Biochemist: The target is a DUF177 domain-containing protein from Lentisphaerota, and the site mixes acidic side chains with exposed hydrophobic ones. How does a minibinder cover the greasy patches without burying carboxylates that have no partner?

The target sequence is: MIRIFVNQVDFNGVKVSGKEKVADMEFVGLDSLVKLPETVDYDLTATQVNGGVLVSGRLEMDLECQCARCLKKYEYNVKCEEVCHFYETGANSEIDLTPELREDILITFPQNFICSSDCKGLCPVCGENKNVKSCRCGDFKEENSCWNELDKLALSSKKKVKKKK

The 66-residue starting binder is: GISMDEMLEILKKNDPEKGKLIEKLMKGASELQRKYVYKNFLKVKKQGDEKLMNMMMKRALRILQQ

Modelled complex:
Amino acid sequence: MIRIFVNQVDFNGVKVSGKEKVADMEFVGLDSLVKLPETVDYDLTATQVNGGVLVSGRLEMDLECQCARCLKKYEYNVKCEEVCHFYETGANSEIDLTPELREDILITFPQNFICSSDCKGLCPVCGENKNVKSCRCGDFKEENSCWNELDKLALSSKKKVKKKK
Amino acid sequence: GISMDEMLEILKKNDPEKGKLIEKLMKGASELQRKYVYKNFLKVKKQGDEKLMNMMMKRALRILQQ
Repeated sequence: MIRIFVNQVDFNGVKVSGKEKVADMEFVGLDSLVKLPETVDYDLTATQVNGGVLVSGRLEMDLECQCARCLKKYEYNVKCEEVCHFYETGANSEIDLTPELREDILITFPQNFICSSDCKGLCPVCGENKNVKSCRCGDFKEENSCWNELDKLALSSKKKVKKKK
Repeated sequence: GISMDEMLEILKKNDPEKGKLIEKLMKGASELQRKYVYKNFLKVKKQGDEKLMNMMMKRALRILQQ
């Protein structure tokens, strides 16, 4: 839990920095192509403002991602810059930053899991990673039809339930 | 409540350049991104502080441009 004690915050700002266990951030619903690191780095400033506390700064963590086209593992740096949250401090003596920082991290995750913009993907016949070497299966399309079938099955089930109801 | 269109008009009044860019980028944004921006706008709007609004708009652009 990333927390701030209100009585330690002033108008000049107090540094709130460290590492937090990713397990304690309670991430849910993550894409299967993402593996979380053990910790997230936070470098924040808590400042007393009229009516509460302003928390600003940055978060950083390195994800291990798997490319959706060639299946190669690669690192993705999640860098949340210019984080900004206001907390009213009425009766509370401490502020739990975890829910808001969790959102900041999730919103910064990659939308597409592609190792590079020029990724050639896998050969649909032999499964070879075409970014590493060429194969001689040139008589087939490069489309990954197996993955498309799995996606269609999953999406069709969810859409049918929503639309029928 | 404040509608998405009302939010966008308030942002454009506060900073026309950033507000117009946010409006454009929101059309292509994910549901998660749109909810994030709207939720944070409501918190900052309630506070009424221009500095907080400007900080929120900077954050929104960083999210929407990634």

Structural biologist: The structures and binding effects we discuss are inferred by computation, not measured. Initially, the binder's third helix meets the target's helical residues Glu100, Glu103, Asp104 and Ile107. Its fourth lies across strands bearing Leu54 and Glu81 through Phe86, and also reaches Ile107. Each round is compared with the working design, the best so far.

Biochemist: What happens in the first round, with L52W+R59Q+I63V in the binder?

Structural biologist: Predicted affinity is lower. Binder Leu52 originally rests against target Leu54 and Phe86, Ile63 meets Ile107, and Arg59 forms a salt bridge with Asp104. Glutamine lacks that charge, but the variant has no reliable modelled position, and the three effects cannot be separated.

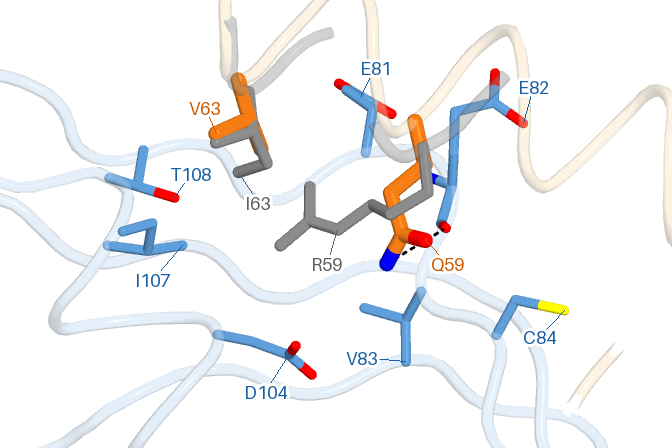
R59Q and I63V are shown near target Glu81, Asp104 and Ile107, with old side chains gray, new ones orange and target residues blue. Each close-up shows one of several predicted models, with close polar atoms joined by dashes; the discussion ignores those that don't recur across predictions.

Biochemist: What about K39T alone?

Structural biologist: It scores far below the working design. Binder Lys39 pairs with target Glu103, and short, neutral threonine cannot replace that salt bridge. This is a likely cause, although the variant's placement is uncertain.

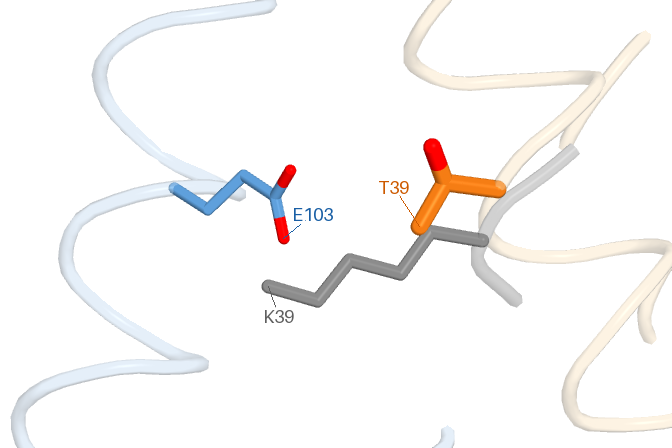
K39T is shown beside target Glu103.

Biochemist: And L32I+R59K+Q66E?

Structural biologist: The calculation strongly disfavors it. In the working design, binder Leu32 touches target Ile107, while Arg59 and Gln66 hydrogen-bond to the backbones of Glu81 and Ile107, respectively. Lysine offers fewer hydrogen-bonding options than arginine, and glutamate brings negative charge to an acidic site. Either could matter, but no dependable structure emerges.

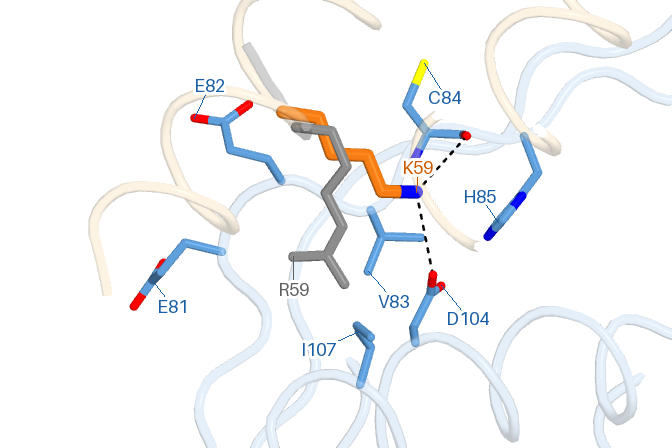
R59K appears with target Glu81, Val83 and Asp104.

Biochemist: How does Y36A+N40I fare?

Structural biologist: It is predicted to destabilize the complex greatly. Binder Tyr36 lies against target Glu103, Asp104 and Ile107 and hydrogen-bonds to Asp104, whereas Asn40 only grazes Cys84 and His85. Losing the ring and hydroxyl seems costly, though that mutation is not isolated and the new arrangement is unclear.

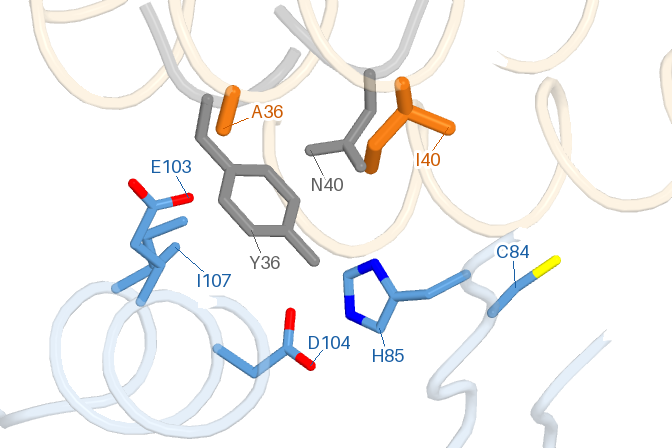
Y36A and N40I are drawn with target Cys84, His85, Glu103, Asp104 and Ile107.

Biochemist: What does V44I+I63V do?

Structural biologist: Predicted affinity is much higher, and both mutations enter the working design. Binder Val44 has no steady target contact, but the longer isoleucine just reaches Phe86. Val63 keeps the contact with target Ile107, and binder Arg59 and Arg62 now lean against Glu82. Redistributing bulk may seat the helices better, but neither mutation can take the credit alone.

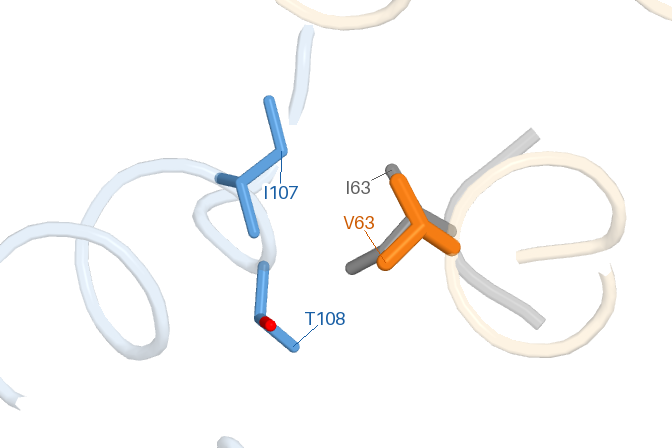
I63V is shown near target Ile107 and Thr108.

Biochemist: How about K39Y on that background?

Structural biologist: It is predicted to be very harmful, and the binder cannot be placed with confidence. Tyrosine, like threonine, gives up the salt bridge to target Glu103. Since both large and small neutral replacements fare badly, charge is probably what counts here.

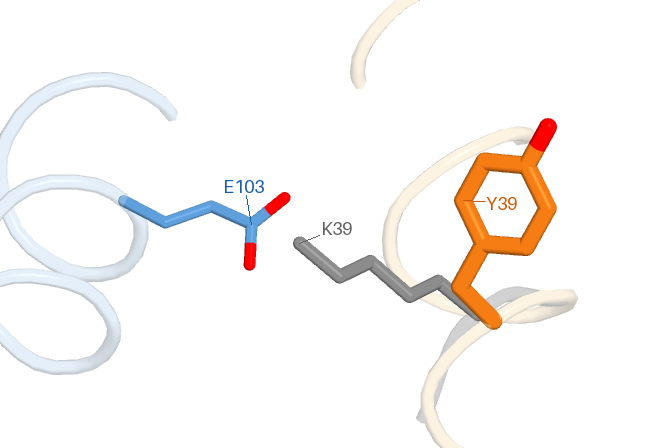
K39Y is overlaid on the earlier design's pose beside target Glu103.

Biochemist: What comes of Q47M+M55V?

Structural biologist: The pair scores far below the working design. Binder Met47 retains glutamine's contact with target Phe86. Met55 spans target Leu54 and Cys84, but valine reaches only Cys84. Reduced hydrophobic coverage may contribute, despite an added contact between binder Lys58 and target Glu82.

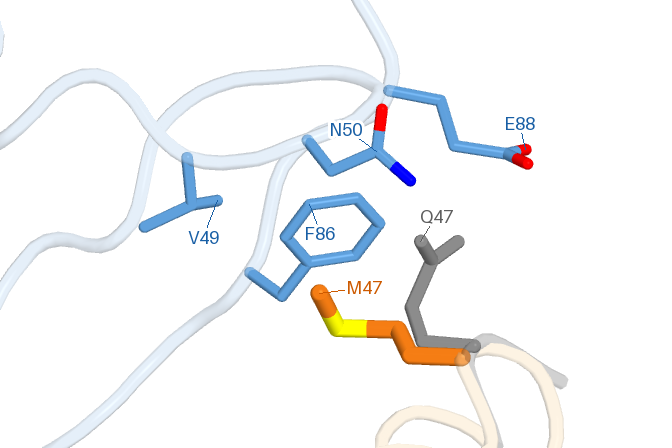
Q47M appears among target Val49, Asn50, Phe86 and Glu88.

Biochemist: And K43R?

Structural biologist: Predicted affinity is lower. Arginine preserves lysine's salt bridge to target Glu100 and also lies against that residue, while binder Lys58 gains contact with Glu82. These contacts do not explain the decline.

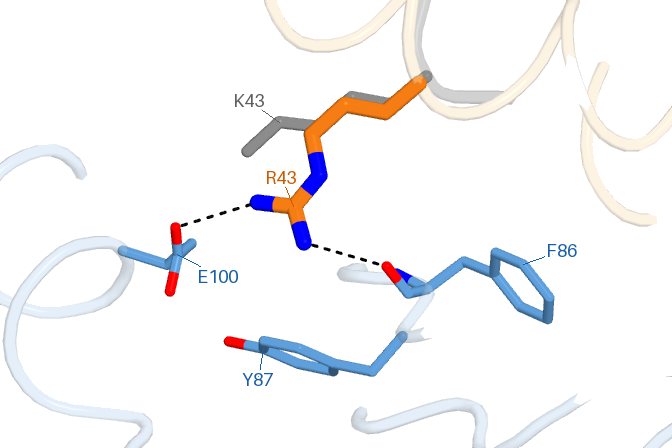
K43R is drawn with target Phe86, Tyr87 and Glu100.

Biochemist: What is the prediction for Q47A?

Structural biologist: It is favored by the calculation and joins the working design. Alanine, on the binder's third helix, still touches target Phe86. Its methyl group may suffice against the ring, sparing the cost of confining a flexible polar side chain. Alanine also suits helices well.

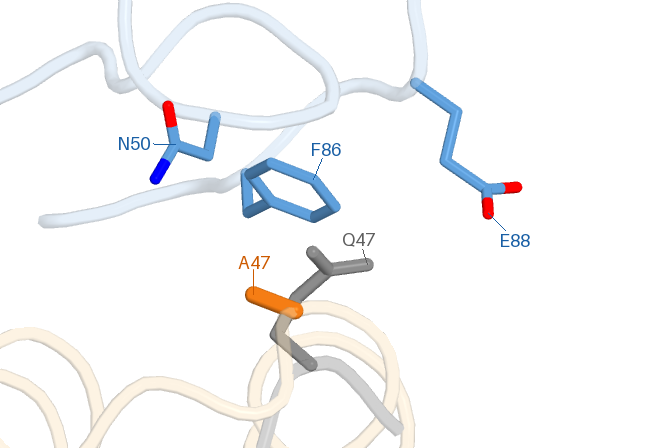
Q47A is shown with target Asn50, Phe86 and Glu88.

Biochemist: How does the round with M56A+R59N turn out?

Structural biologist: Predicted affinity is much lower. Binder position 56 only brushes target Cys84 either way. Asn59 still meets target Glu82, but loses arginine's Asp104 salt bridge, Glu81 backbone hydrogen bond and Val83 contact. Binder Arg62 picks up that backbone bond while losing its salt bridge to Glu82. Disruption of this network is a plausible cause.

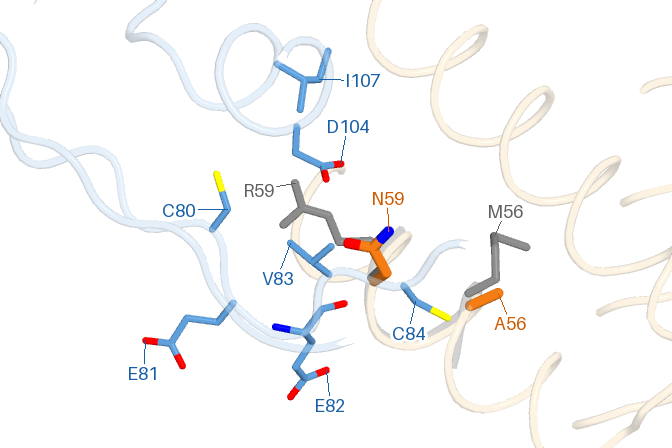
R59N and M56A appear near target Glu81, Glu82, Cys84 and Asp104.

Biochemist: What about L32R+A47I+R59P?

Structural biologist: Together they are predicted to destabilize the complex severely. Binder Arg32 adds target Leu106 to its Ile107 contact, and Ile47 stays against Phe86. Pro59 touches target Glu82 and Cys84 but makes none of arginine's polar bonds. Lacking a backbone amide hydrogen, it may also distort the fourth helix.

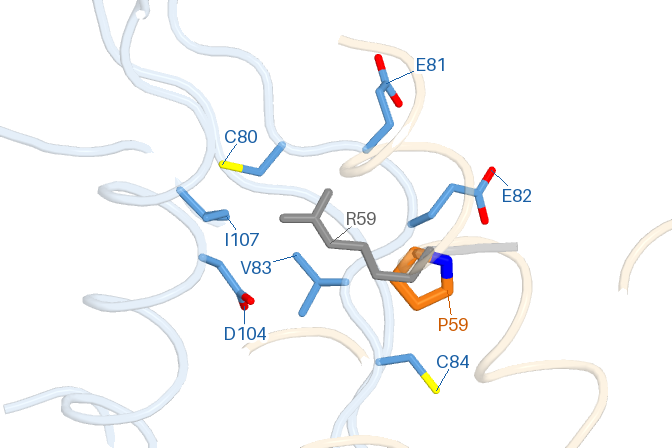
R59P is drawn with target Glu81, Glu82, Cys84 and Asp104.

Biochemist: And A47L by itself?

Structural biologist: It scores below the working design. Leucine still meets target Phe86, but binder Lys43 loses its salt bridge to Glu100, and Lys39 its close packing with Glu103. Although Gln66 gains contact with target Thr108, the extra bulk may nudge the third helix out of place.

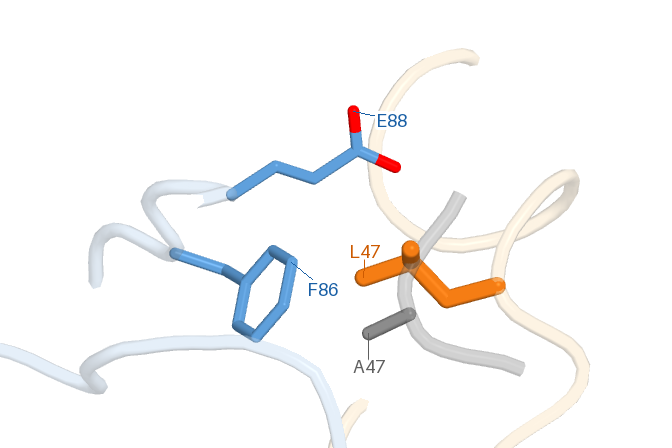
A47L is shown beside target Phe86 and Glu88.

Biochemist: Where does A47Q+Q66R land?

Structural biologist: The calculation disfavors it. Binder Gln47 keeps contact with target Phe86 and adds a hydrogen bond to the Asn50 backbone. At the binder's end, Arg66 trades the Ile107 backbone bond for bonds to target Tyr76 and the backbones of Thr108 and Phe109. Extra hydrogen bonds need not help, since they replace bonds to water. Undoing Q47A may explain the decline, leaving arginine's own effect unknown.

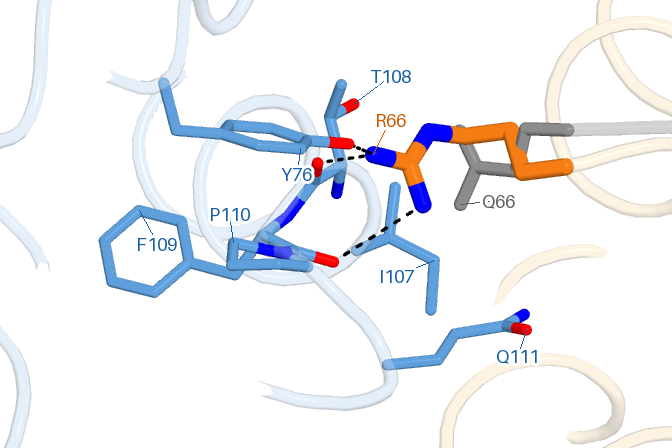
Q66R appears with target Tyr76, Ile107, Thr108 and Phe109.

Biochemist: What does A47L+M56W+R59M give?

Structural biologist: Much lower predicted affinity. Binder Leu47 still touches target Phe86, and Trp56, despite its size, only skims Cys84. Met59 lies along target Glu82, Val83 and Cys84 without arginine's polar bonds. Binder Leu52 also loses target Leu54, and Met55 loses Cys84. With A47L already disfavored alone, several costs probably combine.

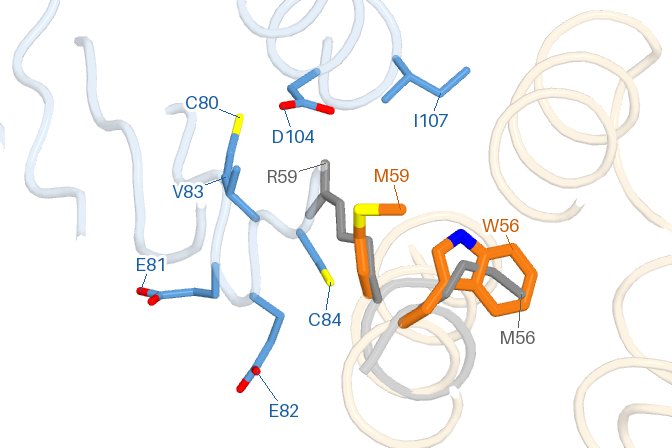
R59M and M56W are shown near target Glu82, Val83, Cys84 and Asp104.

Biochemist: How about L32F+I44Y?

Structural biologist: That pair is predicted to be very harmful. Binder Phe32 extends beyond target Ile107 to Glu103 and Leu106. Tyr44 replaces a glancing Phe86 contact with packing along target Cys84 through Phe86, plus hydrogen bonds to the Cys84 and His85 backbones. Binder Lys39 loses its packing against Glu103, but the contacts hardly explain so large a drop.

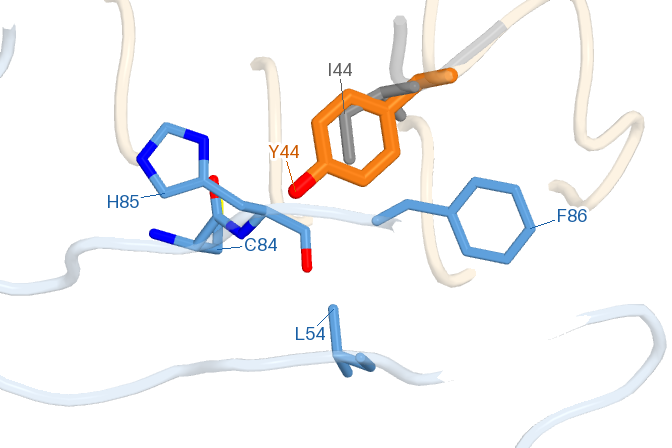
I44Y is drawn with target Leu54, Cys84, His85 and Phe86.

Biochemist: And I2P+E50P+K58R?

Structural biologist: The combination is predicted to stabilize the complex and becomes the working design. Binder Lys58 scarcely reaches target Glu82, whereas arginine forms a salt bridge with it. Lys46 gains contact with target Phe86, and Arg59 a hydrogen bond to the Asp104 backbone. Binder positions 2, in a loop, and 50, in the fourth helix, make no steady target contact before or after. The salt bridge is an appealing explanation, but the prolines could act indirectly.

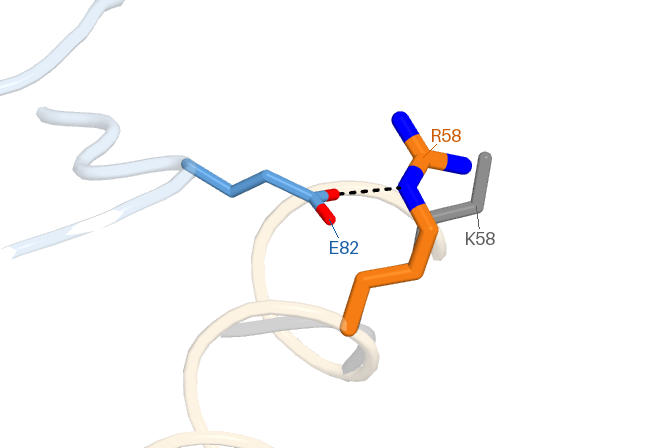
K58R is shown beside target Glu82.

Biochemist: Which design is best overall?

Structural biologist: This one, carrying I2P+V44I+Q47A+E50P+K58R+I63V. It scores far above the start, and its interface is confidently predicted.

Its sequence is: GPSMDEMLEILKKNDPEKGKLIEKLMKGASELQRKYVYKNFLKIKKAGDPKLMNMMMRRALRVLQQ

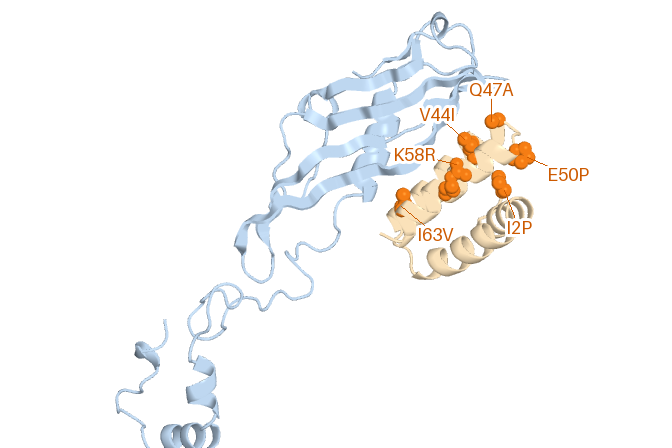
The whole final complex shows the target in pale blue and the binder in pale orange, with side chains that differ from the start as orange spheres.

Biochemist: So what does this target want from a binder?

Structural biologist: The predictions favor long, positive side chains facing its carboxylates: binder Lys39 with Glu103, Lys43 with Glu100, Arg58 and Arg62 with Glu82, and Arg59 linking Asp104 to the Glu81 backbone. Binder Tyr36 supplies both a ring for packing and a hydrogen bond to Asp104, while the amides Asn40 and Gln66 bond to target His85 and the Ile107 backbone.

On the hydrophobic patches, they favor nonpolar side chains of fitting size: binder Leu52 and Met55 over target Leu54, with Met55 also covering Cys84, Val63 against Ile107, and a small Ala47 against Phe86, with Ile44 nearby.

They disfavor neutral replacements for binder Lys39, arginine at 43 and leucine at 47. Every variant replacing Tyr36, Met55 or Arg59 also scores lower, as does the aromatic pair at 32 and 44, though that evidence comes from combined mutations. Overall, the predictions favor keeping the charge pairs and a close fit over simply adding bulk or contacts.